Researcher: The target is the Tail Collar domain protein from Pseudomonadota, possibly just one domain of it: MDPILGMIALFSFPFQMEGWAPCDGRLLPIMQYQALYSLMGTTYGGDGQSTFGIPKMAAPAQGMSYQIALNGVYPQRA

The starting design is a 93-residue minibinder: QDEDPAPAFDENGNPILYLPEKDEDGKPEIRAYRASEYPGQRDFIIEFLIELIEENIAYLEEMIEELEAEGEDTSYLERQLRNFRRALRALQQ

Predicted complex (target, then binder):
């Protein structure tokens, strides 16, 4: 089952889940994550030509992480 | 301390989808949406949240077993496990 593209979820571990990235403010290559970029643009940074940024979110407790889904079903409100 | 946020729920117990957006001034903002605000994807969102929480529970159970085998303190992980199990039960109702 695929996530909603760009959704942010809390994980009980600090390591990167396959298909997700920890919300540590890193830059991602647009070429590899074009669908996520179409959702987010450069709202969280990046140059908009080769890179875009993801949120930086402090974990609520040690050993946990917030992560963002790099792929998935595009969010569609009614 | 049991003040860790419940996974996948707001303060009123509604299933929550968090998306990276911007506020009315164009500044970055993580927004919390109830699953009911996505009616065409509501059941999909809830089913995915259940699967996600089950994955976290499985990881926590495995780590607790490893710590117990080493004679280490498990109380921190057991607190996280209770929080995830609480969320799972709520979503399955």
């Amino acid at each position: 089952m695929d996530p909603i593209l760009g959704m942010i979820a809390l994980f009980s571990f600090p390591f990167q889940m396959e298909g997700w990235a920890p919300c540590d403010g890193r830059l991602l290559p647009i070429m590899q994550y074009q669908a996520l970029y179409s959702l987010m643009g450069t709202t969280y940074g990046g140059d908009g030509q080769s890179t875009f940024g993801i949120p930086k979110m402090a974990a609520p407790a040690q050993g946990m992480s917030y992560q963002i889904a790099l792929n998935g079903v595009y969010p569609q409100r009614a | 301390q049991d003040e860790d946020p419940a996974p996948a729920f707001d303060e009123n117990g509604n299933p929550i989808l968090y998306l990276p957006e911007k506020d009315e001034d164009g500044k970055p903002e993580i927004r919390a949406y109830r699953a009911s605000e996505y009616p065409g994807q509501r059941d999909f969102i809830i089913e995915f949240l259940i699967e996600l929480i089950e994955e976290n529970i499985a990881y926590l159970e495995e780590m607790i077993e490893e710590l117990e085998a080493e004679g280490e303190d498990t109380s921190y992980l057991e607190r996280q496990l209770r929080n995830f199990r609480r969320a799972l039960r709520a979503l399955q109702q």

Where does it sit?

Modeller: Binder Tyr18 pairs backbones with target Ile8, and binder Pro20 and Ile30 lie near target Tyr44. A binder loop meets the target's C-terminal tail, the first helix runs from the target's N-terminus to its Phe15, and the second reaches target Met64. All structures and binding outcomes here are computational estimates, and none has been measured.

Researcher: What does L19A+L60P do?

Modeller: It is predicted to be tolerated. Binder Ala19 gives up leucine's packing on target Met7 and Pro75, while Pro60, though in a helix, still meets target Ser12. Neither leucine seems essential, and the starting design remains the parent.

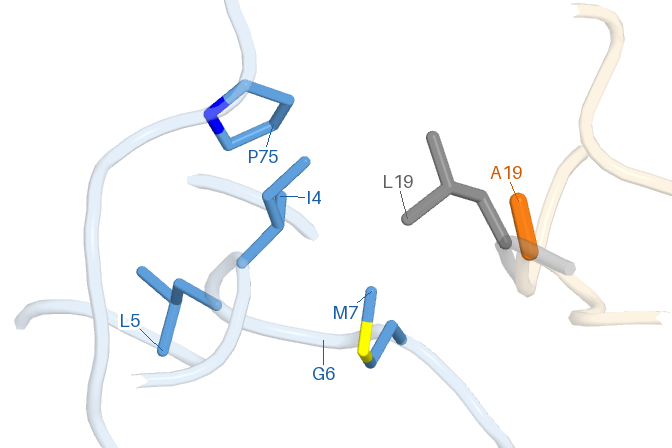
L19A near target Met7 and Pro75, with the old side chain gray, the new one orange and target residues blue. Here and below, any dashes link polar atoms that lie close in one sampled model; some don't hold up in repeat predictions, and the text doesn't count them.

Researcher: And E21I+E37Y?

Modeller: Predicted affinity falls. Binder position 21 loses its backbone hydrogen bond to target Tyr44, and Tyr37 cannot replace glutamate's salt bridge with target Arg77. Removing two acids near an arginine may be the cost.

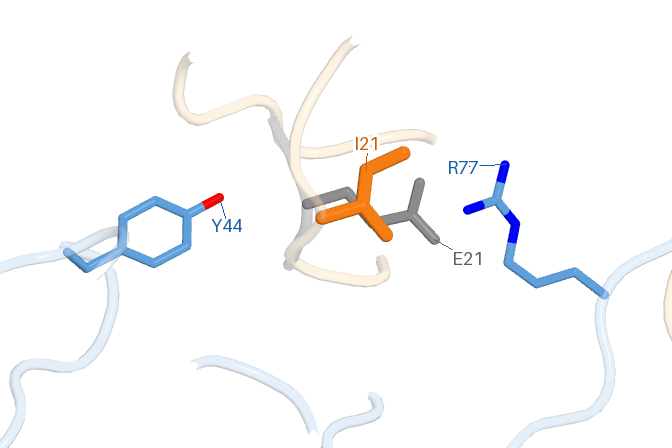
E21I beside target Tyr44 and Arg77.

Researcher: How about E37D+E55Q?

Modeller: This design is predicted to bind worse. Binder Asp37 makes a backbone hydrogen bond with target Ala78 but no salt bridge to Arg77, perhaps because it is one carbon shorter. Binder Gln55 also largely leaves target Met17, so either edit could be responsible.

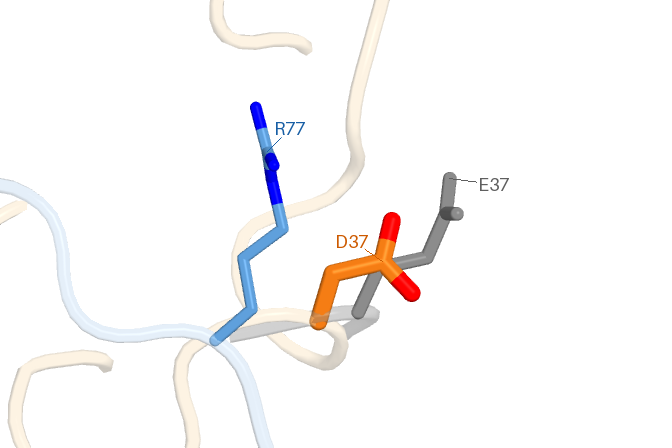
E37D beside target Arg77.

Researcher: What comes of Y38W+L49A?

Modeller: The pair is predicted to be harmless. Binder Tyr38 lies along target Pro75, Gln76 and Arg77, whereas tryptophan settles on target Ile4 and Met7, trading one surface for another. Binder Leu49 only grazes the target, so alanine has little to lose. The parent stays.

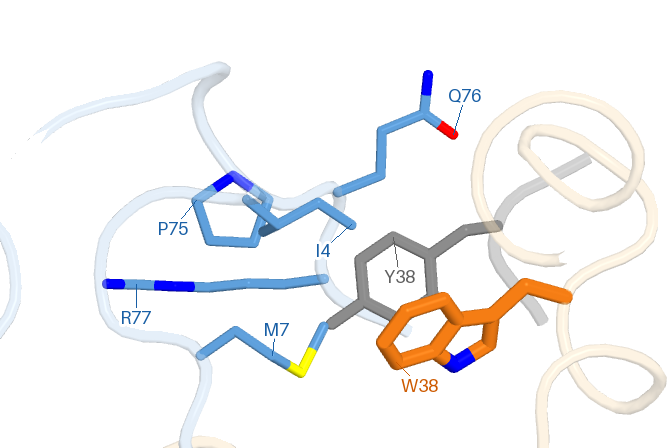
Y38W among target Ile4, Met7, Pro75, Gln76 and Arg77.

Researcher: And Y38I+Y59F?

Modeller: Predicted affinity is about level, and the parent stays. Binder Phe59 keeps tyrosine's contacts with target Ser12, Phe13 and Phe15, suggesting that the ring is enough. Ile38 has no lasting contact, though new contacts from the binder's N-terminal loop to target Ala59 and Tyr66 may compensate.

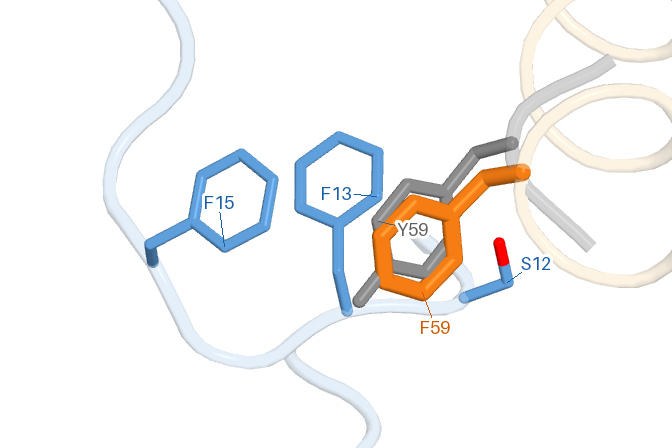
Y59F against target Ser12, Phe13 and Phe15.

Researcher: What about D4V+E29S?

Modeller: It is less likely to bind, by the model. Binder Val4 just brushes target Leu10, where aspartate had no stable partner. Ser29 keeps the backbone hydrogen bond to target Tyr44, but binder Glu21 loses its own, a possible indirect cost.

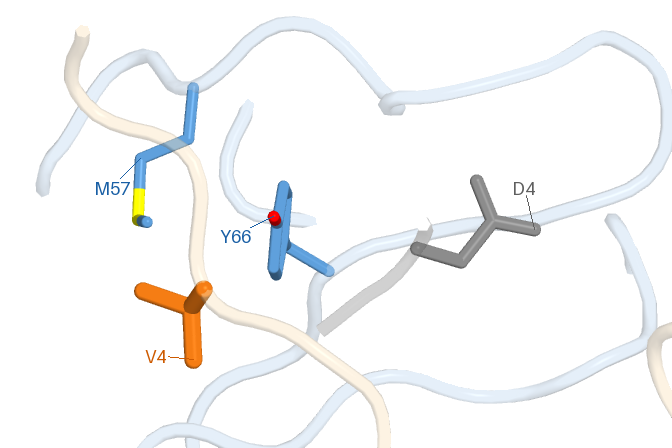
D4V near target Met57 and Tyr66, with the old binder laid onto the new pose.

Researcher: How does P20N+N56R fare?

Modeller: It is predicted to be severely damaging, and the model cannot place the binder reliably. In the parent, binder Pro20 nestles against target Ile8, Met40 and Tyr44, and Asn56 hydrogen-bonds with target Ser12. A polar amide may suit the first, greasy site poorly, and arginine may be too long for the second.

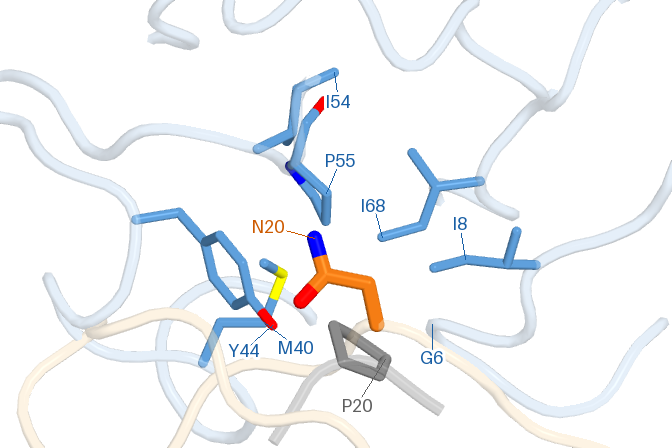
P20N near target Ile8, Met40 and Tyr44, with the variant laid onto the earlier design's pose.

Researcher: And I30T+F48P?

Modeller: Predicted affinity falls sharply. Binder Ile30 rests on target Ile8, Tyr44, Pro55 and Met57, which the smaller, polar threonine hardly reaches. Binder Phe48 spans target Met1, Asp2, Pro3, Met7 and Trp20; proline retains only Met1 and Pro3 and may distort the helix.

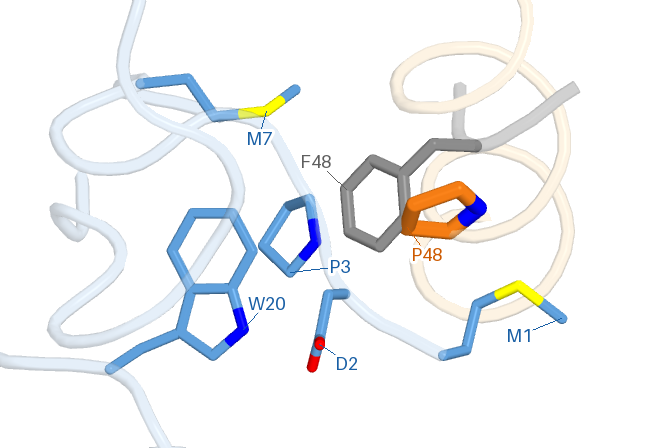
F48P facing target Met1, Pro3, Met7 and Trp20.

Researcher: What does E29W+F44V give?

Modeller: It is predicted to be harmful. Binder position 29 loses its backbone hydrogen bond to target Tyr44. Binder Phe44 covers target Met1, Asp2, Ile4 and Val73, while valine merely skims Met1, probably being too small for that patch.

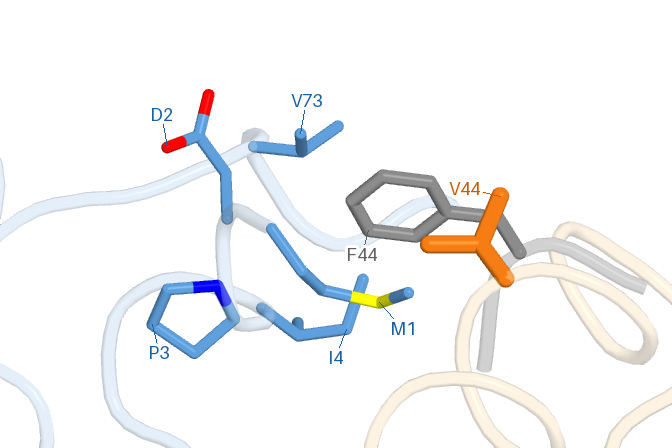
F44V facing target Met1, Asp2, Ile4 and Val73.

Researcher: And F44Y+Q80F?

Modeller: This is predicted to be advantageous and becomes the parent. Binder Tyr44 keeps phenylalanine's contacts and adds a hydrogen bond to the backbone of target Asp2. Binder Phe80 covers target Ala61 as well as Met64, nonpolar partners that suit a ring, although binder Tyr76 lets go of Ala61. Either edit, or both, could supply the gain.

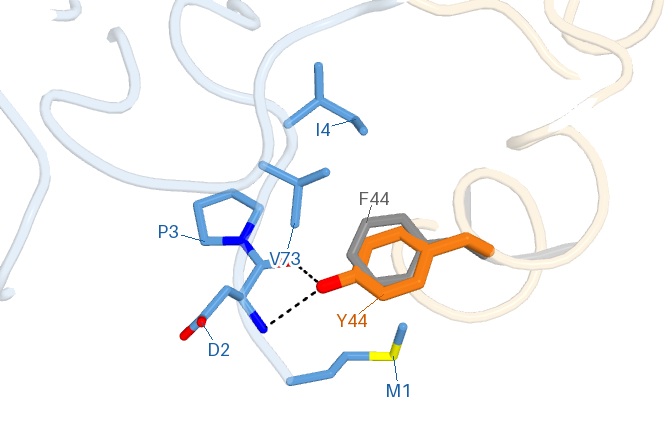
F44Y facing target Met1, Asp2, Ile4 and Val73.

Researcher: What about F48W+E51I?

Modeller: It is predicted to bind worse than the new parent. Binder Trp48 keeps most of phenylalanine's partners but drops target Asp2, and Ile51 touches target Met1 as glutamate does. The larger ring may fit less well, though the contacts say little.

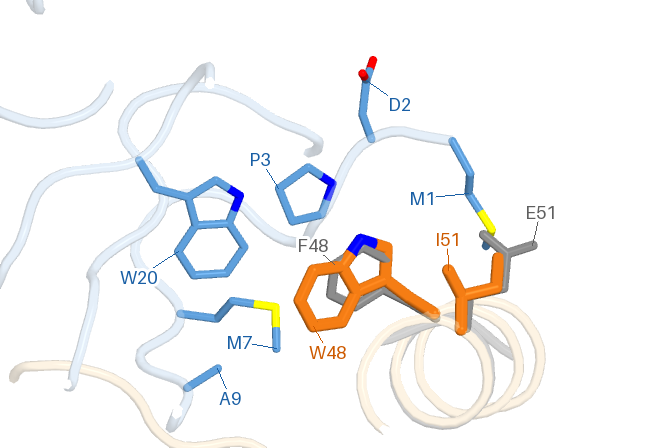
F48W and E51I near target Met1, Asp2, Met7 and Trp20.

Researcher: How does A6P+E51R do?

Modeller: Predicted affinity rises, and both edits are carried forward. Where binder Ala6 has no stable contact, proline lies against target Met57 and Tyr66, with a backbone hydrogen bond to Tyr66. Binder Tyr18 gains the same two partners, and Arg51 still meets target Met1. Proline may steady the loop, but its share cannot be separated from arginine's.

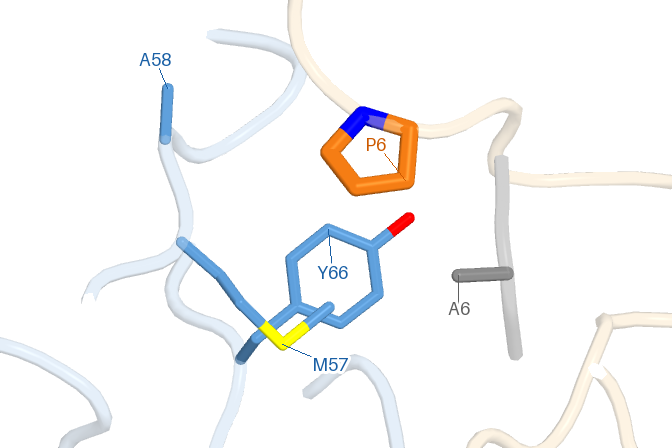
A6P near target Met57, Ala58 and Tyr66, with the old binder laid onto the new pose.

Researcher: And E21S+Y38K?

Modeller: The design is much less likely to bind, by the model. In this parent, binder Glu21 has a salt bridge with target Arg77 besides its backbone bond to target Tyr44, and serine keeps neither. Binder Lys38 leaves the target's tail, and Glu37 loses its salt bridge too. Removing an acid while adding a base plausibly disfavors Arg77.

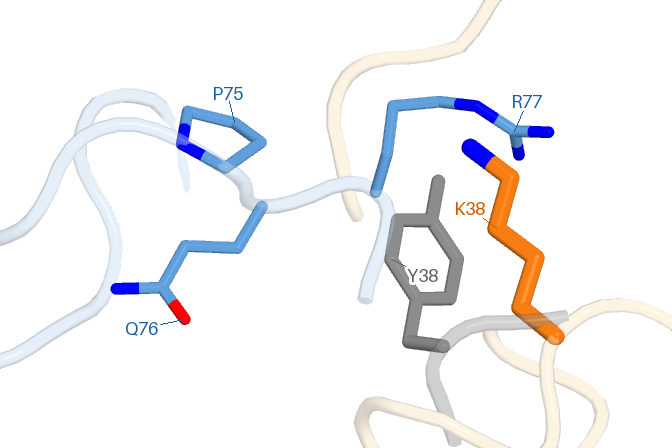
Y38K beside target Pro75, Gln76 and Arg77.

Researcher: What happens with P7R+A8V?

Modeller: It is predicted to be very harmful. Binder Arg7 loses proline's backbone hydrogen bond to target Tyr66, and Val8 only grazes target Leu10, whereas alanine sits on target Pro60. Binder Tyr18 also slips off target Met57 and Tyr66, suggesting that the loop's shape supports neighboring contacts.

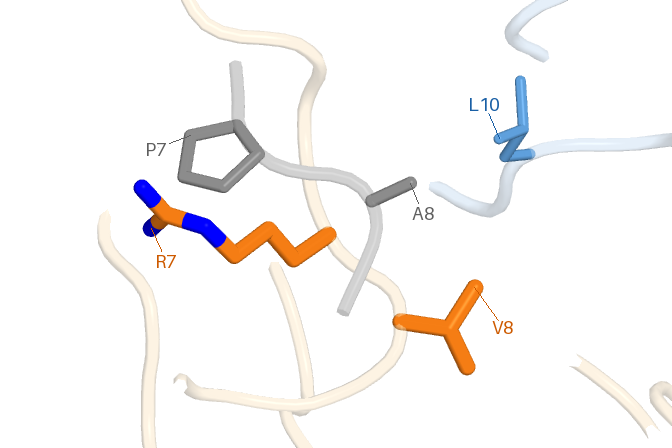
A8V and P7R near target Leu10, with the old binder laid onto the new pose.

Researcher: And Q1N+N56Q?

Modeller: The pair is predicted to be helpful and becomes the parent. Binder position 1 stays clear of the target either way. Gln56 still meets target Phe11 and hydrogen-bonds to the side chain and backbone of Ser12, but lacks asparagine's bond to the backbone of target Leu10. Binder Ala8 gains contact with Leu10, yet these shifts do not clearly explain the improvement.

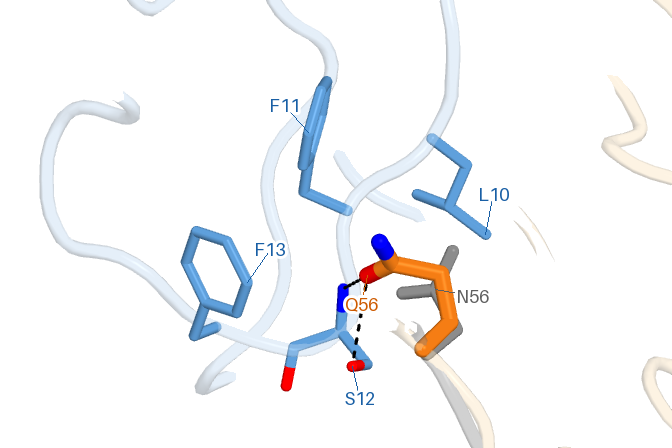
N56Q beside target Leu10, Phe11, Ser12 and Phe13.

Researcher: What about P20V+Y38L?

Modeller: Predicted affinity drops. Binder Pro20 now contacts target Ile8, Met40, Tyr44, Pro55 and Ile68; valine keeps only Met40 and shifts toward target Gly6 and Leu39. Binder Leu38 leaves the target's tail. Since isoleucine at 38 is tolerated in an earlier design, proline's shape may be the larger loss.

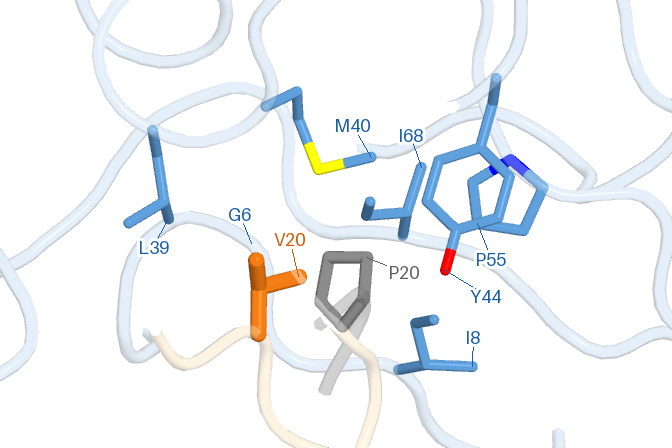
P20V among target Gly6, Ile8, Leu39, Met40 and Tyr44.

Researcher: And Y38A+F48Y?

Modeller: It is predicted to be damaging. Binder Ala38 does not reach the target's tail, while Tyr48 keeps all of phenylalanine's partners. Binder Leu17 also leaves target Met7 and Ala9. Lost packing or a hydroxyl in mostly nonpolar surroundings could account for it.

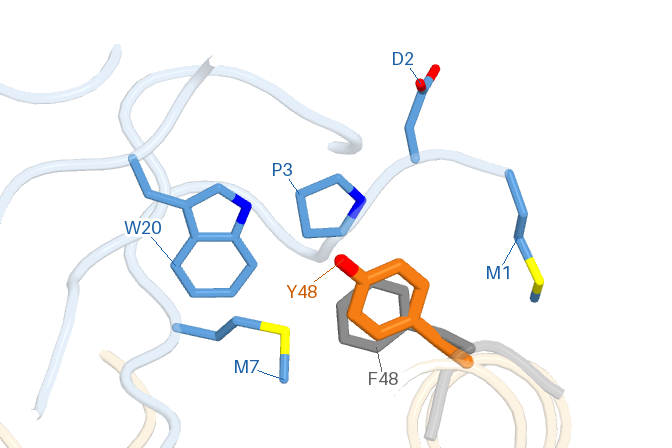
F48Y facing target Met1, Pro3, Met7 and Trp20.

Researcher: Which design comes out best overall?

Modeller: The one carrying Q1N+A6P+F44Y+E51R+N56Q+Q80F, which has a confidently modelled interface and is predicted to bind far better than the start: NDEDPPPAFDENGNPILYLPEKDEDGKPEIRAYRASEYPGQRDYIIEFLIRLIEEQIAYLEEMIEELEAEGEDTSYLERFLRNFRRALRALQQ

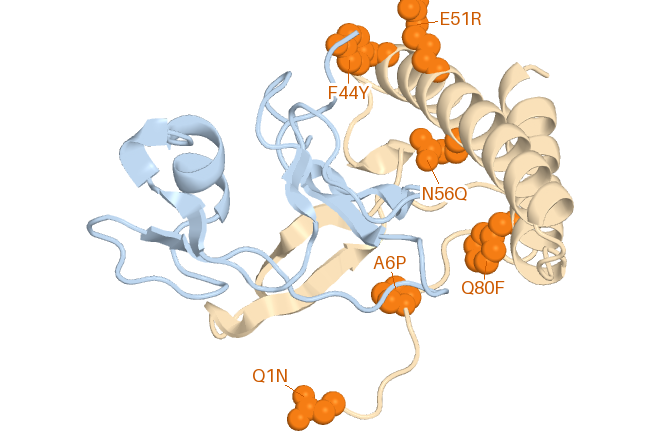
The final complex, with the target pale blue, the binder pale orange and side chains that differ from the start as orange spheres.

Researcher: What does this target want from a binder?

Modeller: The predictions favor nonpolar packing edged with hydrogen bonds, though paired edits make each position's role an inference. On the binder's strands, they favor Tyr18 paired with target Ile8, and Pro20 and Ile30 around target Tyr44. Over the target's N-terminus, they favor tyrosine at binder position 44 and phenylalanine at 48. Further along, they favor a neutral amide at 56 for target Ser12, an aromatic ring at 59 for target Phe13 and Phe15, and phenylalanine at 80 for target Ala61 and Met64. Binder prolines 6 and 7 suit the surface at target Tyr66, and glutamates 21 and 37 suit target Arg77.

Binder positions 19, 49 and 60 look permissive, and 38 only sometimes so. The predictions argue against removing those glutamates or adding positive charge near target Arg77, shrinking binder residues 30 or 44, and replacing binder Pro7, Pro20, Glu29 or Phe48.